The target is a DUF1330 domain-containing protein from Actinomycetes, or possibly one domain of it: MTIQLCVLLWARPGRADAMAAYEDTVLALLGEHDGRLLQRARTAPGAPDGVPDETQLIEFAGQAGFDGFLADPRRAALSSERDAAIARTELYPVTLDRA

The starting binder is a nanobody (VHH): QLQLQESGPGLVKPSETLSLTCTVSGGSILRGFYFWSWIRQPPGKGLEWIGHIIAEEYTNYNPSLENRVTISVDTSKNQFSLKLSSVTAADTAVYYCARINIYSRNPLGFDYRGQGTLVTVSS

In silico complex, binder last:
Amino acid sequence: MTIQLCVLLWARPGRADAMAAYEDTVLALLGEHDGRLLQRARTAPGAPDGVPDETQLIEFAGQAGFDGFLADPRRAALSSERDAAIARTELYPVTLDRA
Amino acid sequence: QLQLQESGPGLVKPSETLSLTCTVSGGSILRGFYFWSWIRQPPGKGLEWIGHIIAEEYTNYNPSLENRVTISVDTSKNQFSLKLSSVTAADTAVYYCARINIYSRNPLGFDYRGQGTLVTVSS
């Protein structure tokens, strides 16, 4: 069963470029876990306070891929970079409708 | 058999930080599709969702508490923790750790919960 996820990210003040670089690295791991990035959106300048800086739509072929991605030691090795760049990350399942 | 157990001080002084740990046995906290959650029940009131974490990094917090809450994971110990800063008497409650399926539409819709631990905020 295909698993579709929405990820919302808030960078620490002044750290949006560092967050983007960290996300470039971890999102590259998706393919090794039967996952893929469907869409990656960066919030436009002038957005209201409190909205995320980045939104991602991610898909895994099944639960095993998501479990493997969560447990990947290469993600754990980047925890210091994540903590320095990202203030908050949220994740929840979605159903993606056809446009 | 999955089991969750809260631990931490039962008495916390006002303005200090409440700190609790949930130890999970019989299953990995890195097993996907679960919100590893903190909930509480103030005396005489219903359950209140505090927040959750998935793996080590995907957090969401109750907006009324988010400025004071941190939830974190120690994967080597299979534990997740709650820190609630600047506590007042209003934070006196029974605190529970819980596991909630990520497809649940109810933030209090746990399938497993700890026995709970009373934390009293008092001088």

The site spans helices and strands of the target. The binder's CDR1 meets target Q63, F66 and D67, while CDR2 reaches from target L70, R75 and R82 to the strand carrying T89, E90 and L91. CDR3 rests on target P93. Numbering runs sequentially along each chain and follows no antibody scheme.

All structures and outcomes here come from prediction, not from measurement. Each trial is compared with the parent, meaning the best design up to that point.

## Trial 1: F33L

F33L is predicted to be beneficial and is carried forward. In CDR1, the phenylalanine lies against target I3, Q63 and F66, and the leucine keeps those same partners. A smaller, nonaromatic side chain may fit there more comfortably, but the contacts alone do not explain the gain.

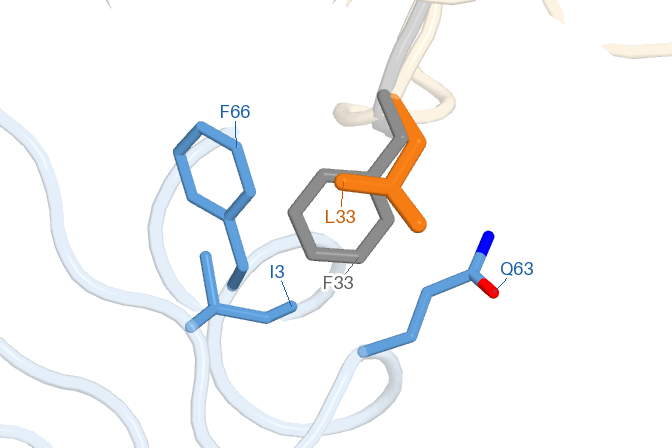
F33L, with the old side chain in gray, the new one in orange, and target I3, Q63 and F66 in blue. In every panel, a dashed line is a polar contact in that particular model; the text goes by what most predictions agree on, which may be fewer bonds.

## Trial 2: L30D

L30D is predicted to be strongly deleterious, so the parent stands. The CDR1 leucine rests on target A71, and with aspartate the model cannot place the binder reliably. A likely reason is that a short, charged group, which is costly to remove from water, makes a poor partner for alanine's methyl group.

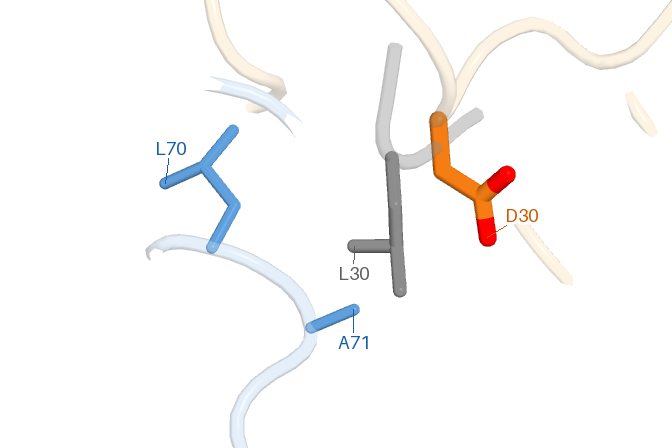
L30D beside target L70 and A71.

## Trial 3: I54Q

I54Q makes the nanobody much less likely to bind, by the model, and is dropped. This CDR2 isoleucine makes a hydrophobic contact with target L91, whereas the glutamine variant has no dependable bound structure. Its polar amide probably lacks suitable hydrogen-bond partners on this greasy patch.

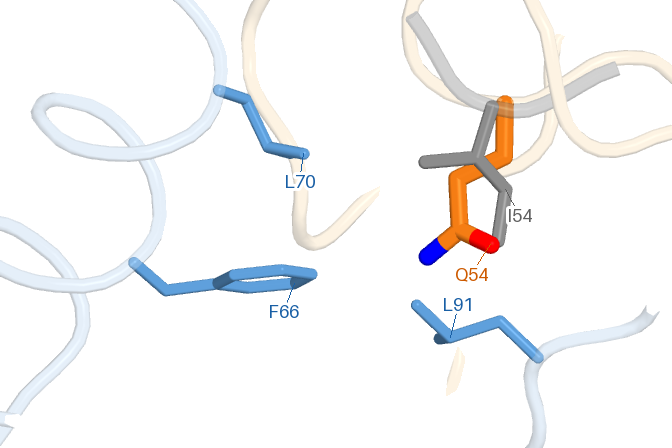
I54Q with target F66, L70 and L91.

## Trial 4: A55G

With A55G, the modelled interaction gets stronger, and glycine joins the parent. The CDR2 alanine presses against target L70, while glycine only grazes it. Less contact can be an improvement: removing the methyl group may relieve crowding, or glycine may let the loop adopt a backbone shape that is awkward for alanine.

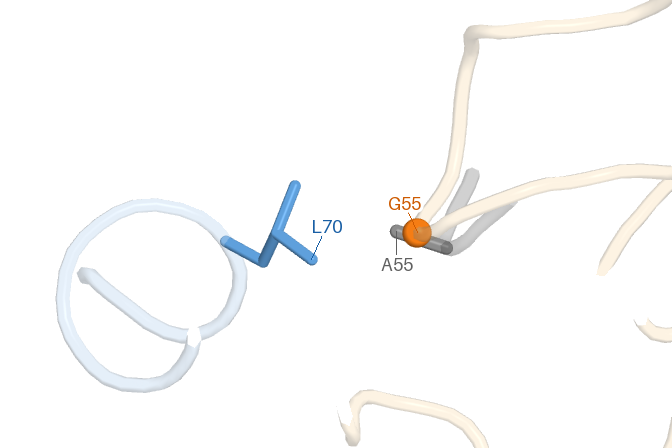
A55G next to target L70.

## Trial 5: I102M

I102M is predicted to be neutral, and the parent keeps isoleucine. The longer methionine in CDR3 retains the contact with target P93 and also reaches target F66. Elsewhere, binder R31 loses its hydrogen bond to target Q63, so the gain and the loss may roughly cancel.

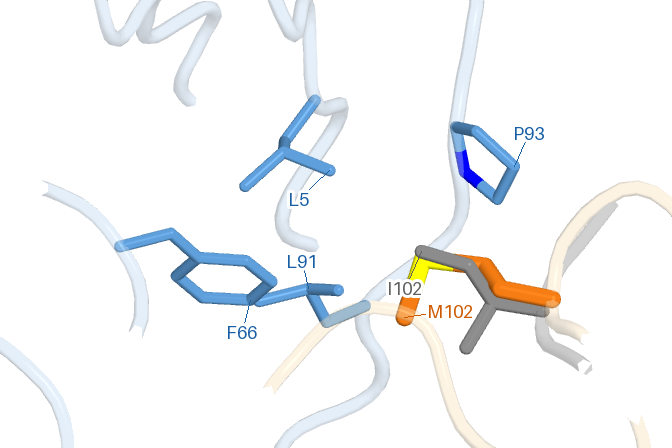
I102M among target L5, F66, L91 and P93.

## Trial 6: R31N + Y58F

R31N + Y58F is predicted to be advantageous, and both substitutions are kept. In CDR1, asparagine preserves arginine's hydrogen bond to target Q63 but gives up the salt bridge with target D67. In CDR2, phenylalanine still sits against target V7, L70, T89 and L91, but loses tyrosine's packing and hydrogen bond with target R75.

Other contacts shift too. Binder I54 picks up target L70, binder L33 leaves target I3, and binder E57 is no longer close to the like charge of target E23. Reduced repulsion and a better hydrophobic fit may outweigh the lost polar contacts, though neither substitution can be credited alone.

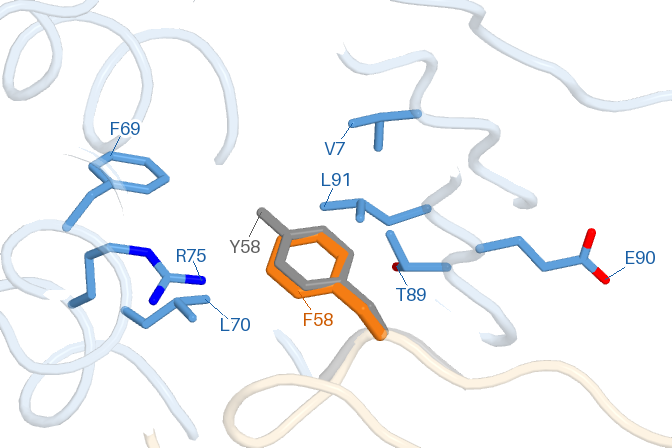
Y58F with surrounding target residues, including V7, L70, R75, T89 and L91.

## Trial 7: G55K + N60L

G55K + N60L is predicted to be severely damaging, and neither is retained. In the parent's CDR2, G55 skims target L70 and N60 lies against target E90. The variant has no trustworthy placement. Lysine may be too large for the space at position 55, or leucine may suit the acidic neighbour poorly, and the pair leaves the cause open.

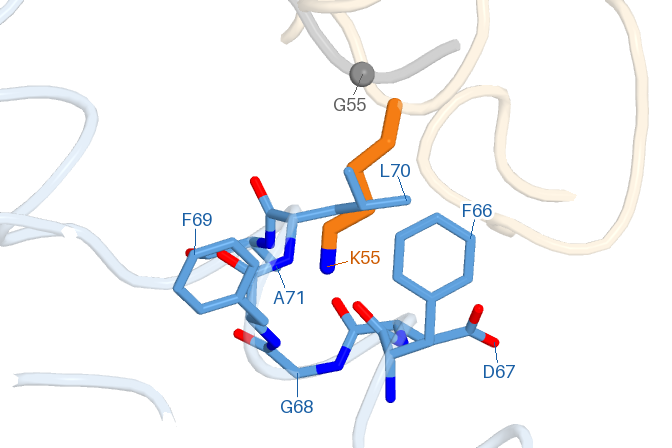
G55K laid onto the parent's pose, near target residues including D67, L70 and A71.

## Trial 8: F35N

F35N is predicted to be tolerated, with no gain that would change the parent. The CDR1 phenylalanine only brushes target L91 and P93, and asparagine makes no lasting contact. Binder I54 also loses target L70, and binder N60 loses target E90. That such a different side chain has so little effect suggests the ring contributes little to the interface.

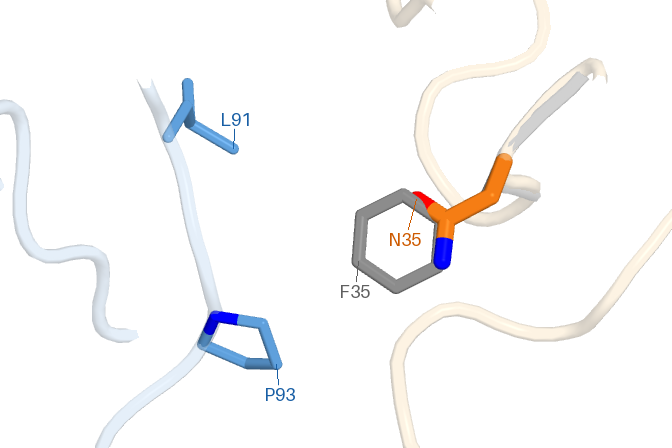
F35N near target L91 and P93.

## Trial 9: E57M

E57M makes the modelled interaction much weaker, so glutamate stays. This CDR2 residue forms salt bridges with target R75 and R82. Methionine still lies along target R82 but has no charge to pair with either arginine. Because the packing survives, the negative charge appears to be what matters.

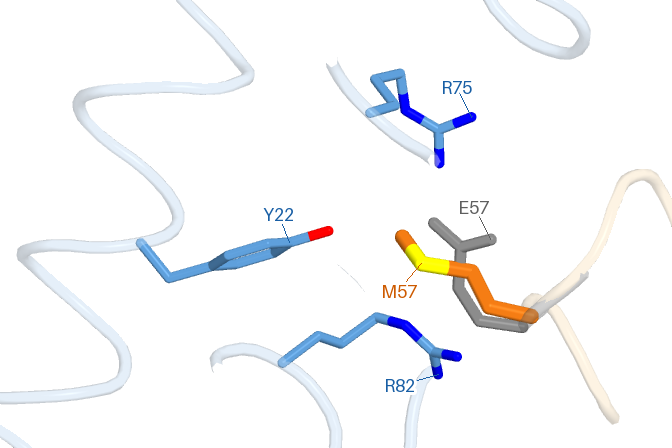
E57M with target Y22, R75 and R82.

## Trial 10: G55I + N60Y

G55I + N60Y is predicted to be strongly deleterious and is set aside. Isoleucine makes fuller contact with target L70 than glycine does. Tyrosine keeps the contact with target E90, adds target Y92 and hydrogen-bonds to the backbone of target L91. Binder F58 also reaches target E90.

Against these additions, binder L30 comes off target A71 and binder I54 comes off target L70. The extra bulk may unseat the binder from the helix, although either substitution could be responsible. New contacts do not guarantee a better fit.

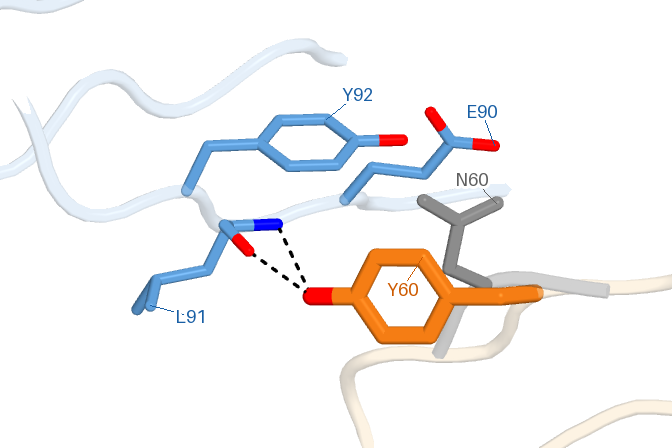
N60Y alongside target E90, L91 and Y92.

## Trial 11: F58Q

With F58Q, the model finds binding far less likely, and the parent is unchanged. The phenylalanine links target L70 on the helix with target V7, T89 and L91 on the strands. With glutamine, no convincing complex emerges. A flexible, polar side chain presumably cannot replace a broad ring on this mostly nonpolar surface.

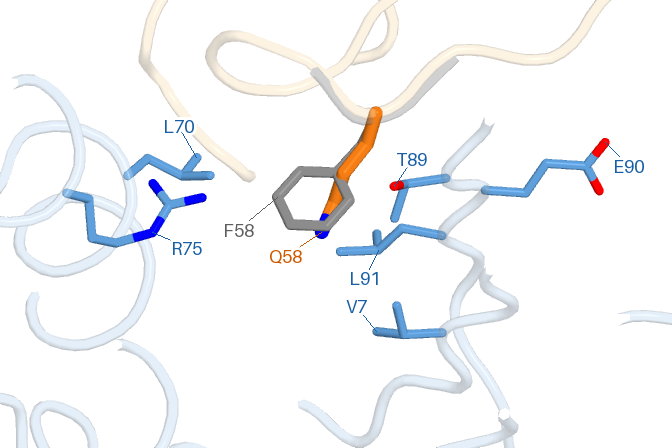
F58Q laid onto the parent's pose, among target residues including V7, L70, T89 and L91.

## Trial 12: Y103L

Y103L is predicted to be highly damaging and is not kept. The CDR3 tyrosine rests against target M1 and P93, while leucine holds no consistent contact. Binder N60 gains packing and a hydrogen bond with target Y92, which does not make up the difference. Leucine is hydrophobic, but may lack the reach or flat face needed here.

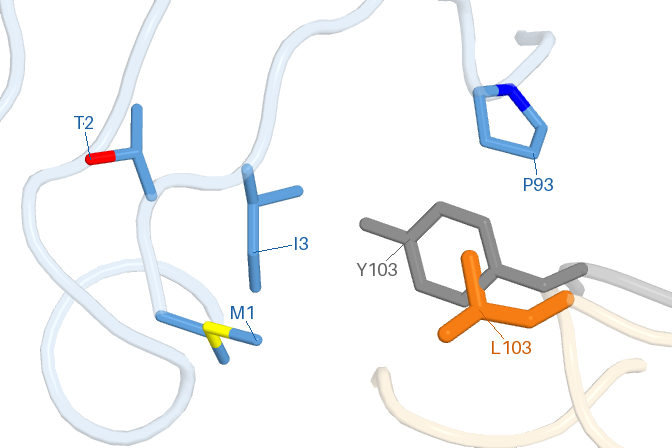
Y103L with target M1, T2, I3 and P93.

## Trial 13: L33I

L33I leaves the modelled interaction about the same, so leucine remains. In the current parent, this CDR1 side chain leans on target Q63, and isoleucine does likewise. The two are equal in size and differ in branching, which this position seems to accommodate.

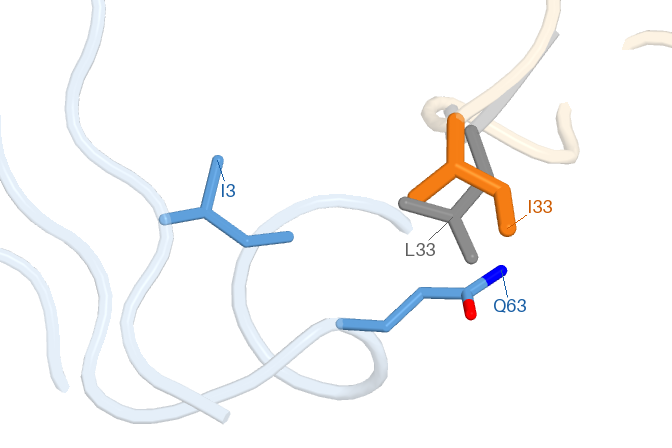
L33I beside target I3 and Q63.

## Trial 14: G32S + F35Y

G32S + F35Y is predicted to be neutral, and the parent carries on without them. Serine keeps glycine's backbone hydrogen bond to target D67, adds another hydrogen bond to it, and nestles against target F66, D67 and L70. Tyrosine stays as peripheral as phenylalanine, just grazing target L91, Y92 and P93. The contacts do not explain why the added interactions bring no net benefit.

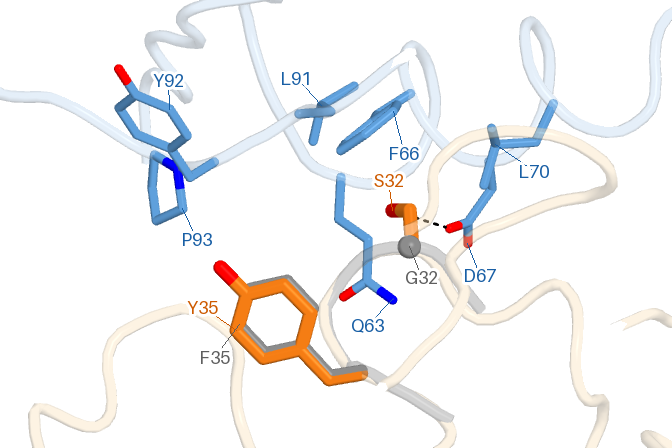
G32S + F35Y with target Q63, F66, D67, L70, L91, Y92 and P93.

## Trial 15: N31S + Y103I

N31S + Y103I greatly weakens the modelled interaction, and both are discarded. Serine maintains asparagine's hydrogen bond to target Q63, but isoleucine loses tyrosine's hold on target M1 and P93. Binder I54 and N60 also part from target L70 and E90, respectively. The resemblance to Y103L makes position 103 the likelier cause, though N31S is not tested alone.

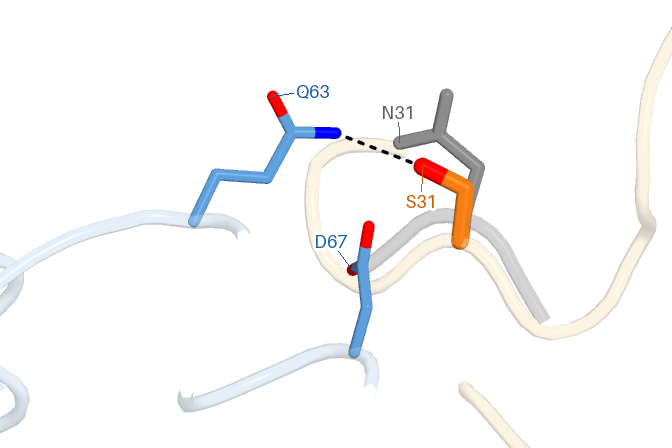
N31S near target Q63 and D67.

## Trial 16: N60Q

N60Q is predicted to be tolerated but no better, so asparagine stays. Glutamine carries the same amide on a slightly longer side chain and still lies against target E90. The unchanged chemistry and partner plausibly account for the unchanged result.

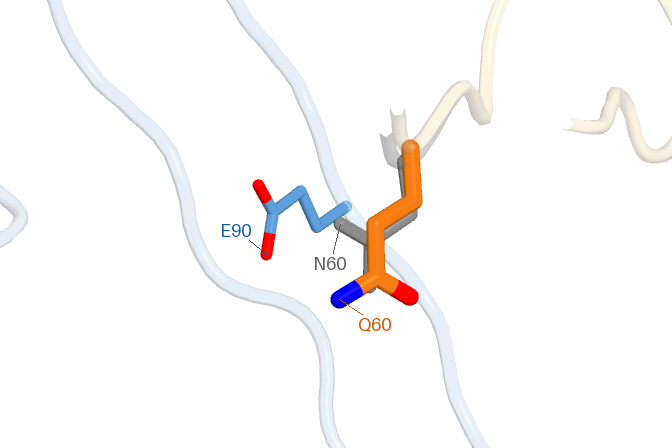
N60Q next to target E90.

## Trial 17: Y103R

Y103R is much less likely to bind than the parent, by the model, and is dropped. Arginine reaches target M1 and hydrogen-bonds to the backbone of target T2, but lacks tyrosine's contact with target P93. Binder N60 again gains packing and a hydrogen bond with target Y92. Reach alone seems insufficient, which points to the ring against proline, a commonly favorable pairing in proteins.

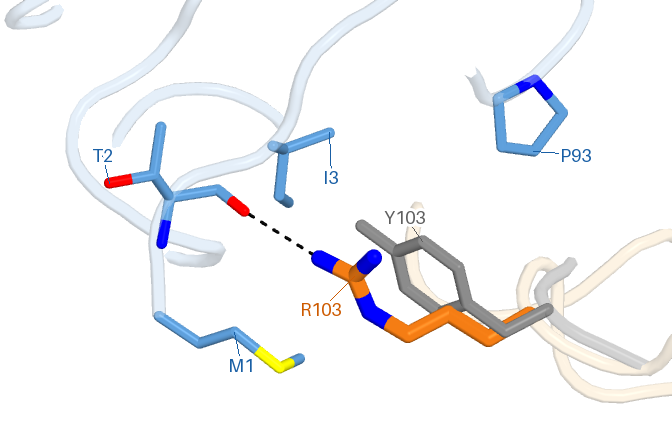
Y103R among target M1, T2, I3 and P93.

## Trial 18: Y103T

Y103T is predicted to be strongly deleterious, and tyrosine is retained. Threonine loses both target M1 and P93 and finds no stable partner in their place. It shares a hydroxyl group with tyrosine, but that apparently does little without the aromatic ring.

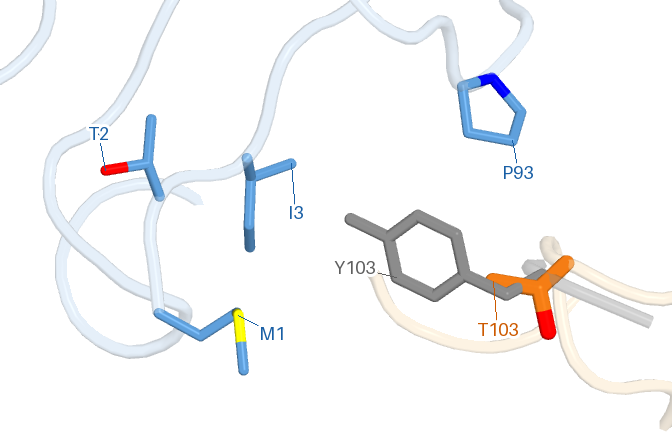
Y103T shown with target M1, T2, I3 and P93.

## Trial 19: G32M + F35M

G32M + F35M is predicted to be severely damaging, leaving the parent in place. In the parent, binder G32 hydrogen-bonds through its backbone to target D67, and binder F35 lightly touches target L91 and P93. The model cannot settle on a complex for the variant. Since position 35 accepts asparagine, crowding by methionine at position 32 is the more plausible cause, though this pair does not isolate it.

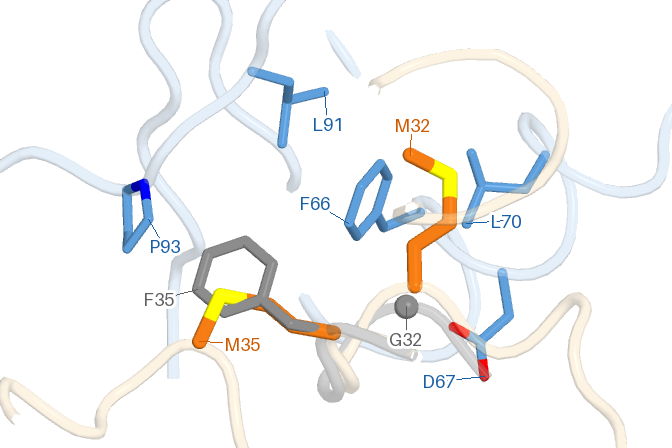
G32M + F35M laid onto the parent's pose, with target F66, D67, L70, L91 and P93.

## The best design

The best design combines F33L + A55G + R31N + Y58F. It ranks far above the start in the predictions, and its interface is modelled with confidence.

Its sequence is: QLQLQESGPGLVKPSETLSLTCTVSGGSILNGLYFWSWIRQPPGKGLEWIGHIIGEEFTNYNPSLENRVTISVDTSKNQFSLKLSSVTAADTAVYYCARINIYSRNPLGFDYRGQGTLVTVSS

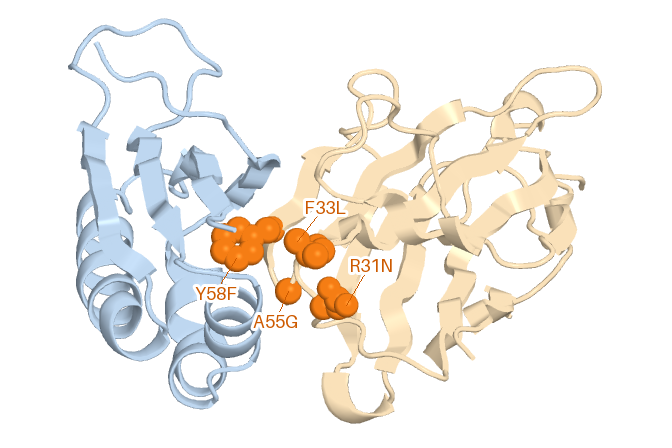
The whole final complex, with the target in pale blue, the binder in pale orange, and side chains that differ from the start as orange spheres.

## What this target wants from a binder

The predictions favor a hydrophobic centre in CDR2, with binder I54 and F58 covering the patch around target L70 and L91. Beside it, they favor a negative charge at binder position 57 to pair with target R75 and R82. Binder L30 supplies a nonpolar contact with target A71, and binder Y103 lays an aromatic ring against target M1 and P93. Backbone hydrogen bonds from binder G32 to target D67 and from binder T59 to target T89 appear in both the starting and final designs.

Small residues seem to suit the positions close to the target's helix. Glycine is preferred at binder position 55, and glycine or serine is accepted at 32. Leucine or isoleucine serves at binder position 33, asparagine or glutamine at 60, and asparagine at 31 keeps a hydrogen bond to target Q63. Binder positions 35 and 102 allow some variation.

The predictions argue against putting polar or charged side chains in place of binder L30, I54 or F58, removing the charge of binder E57, or giving up the ring of binder Y103. Bulky residues at binder positions 32 and 55 also look risky, although that evidence comes only from paired substitutions.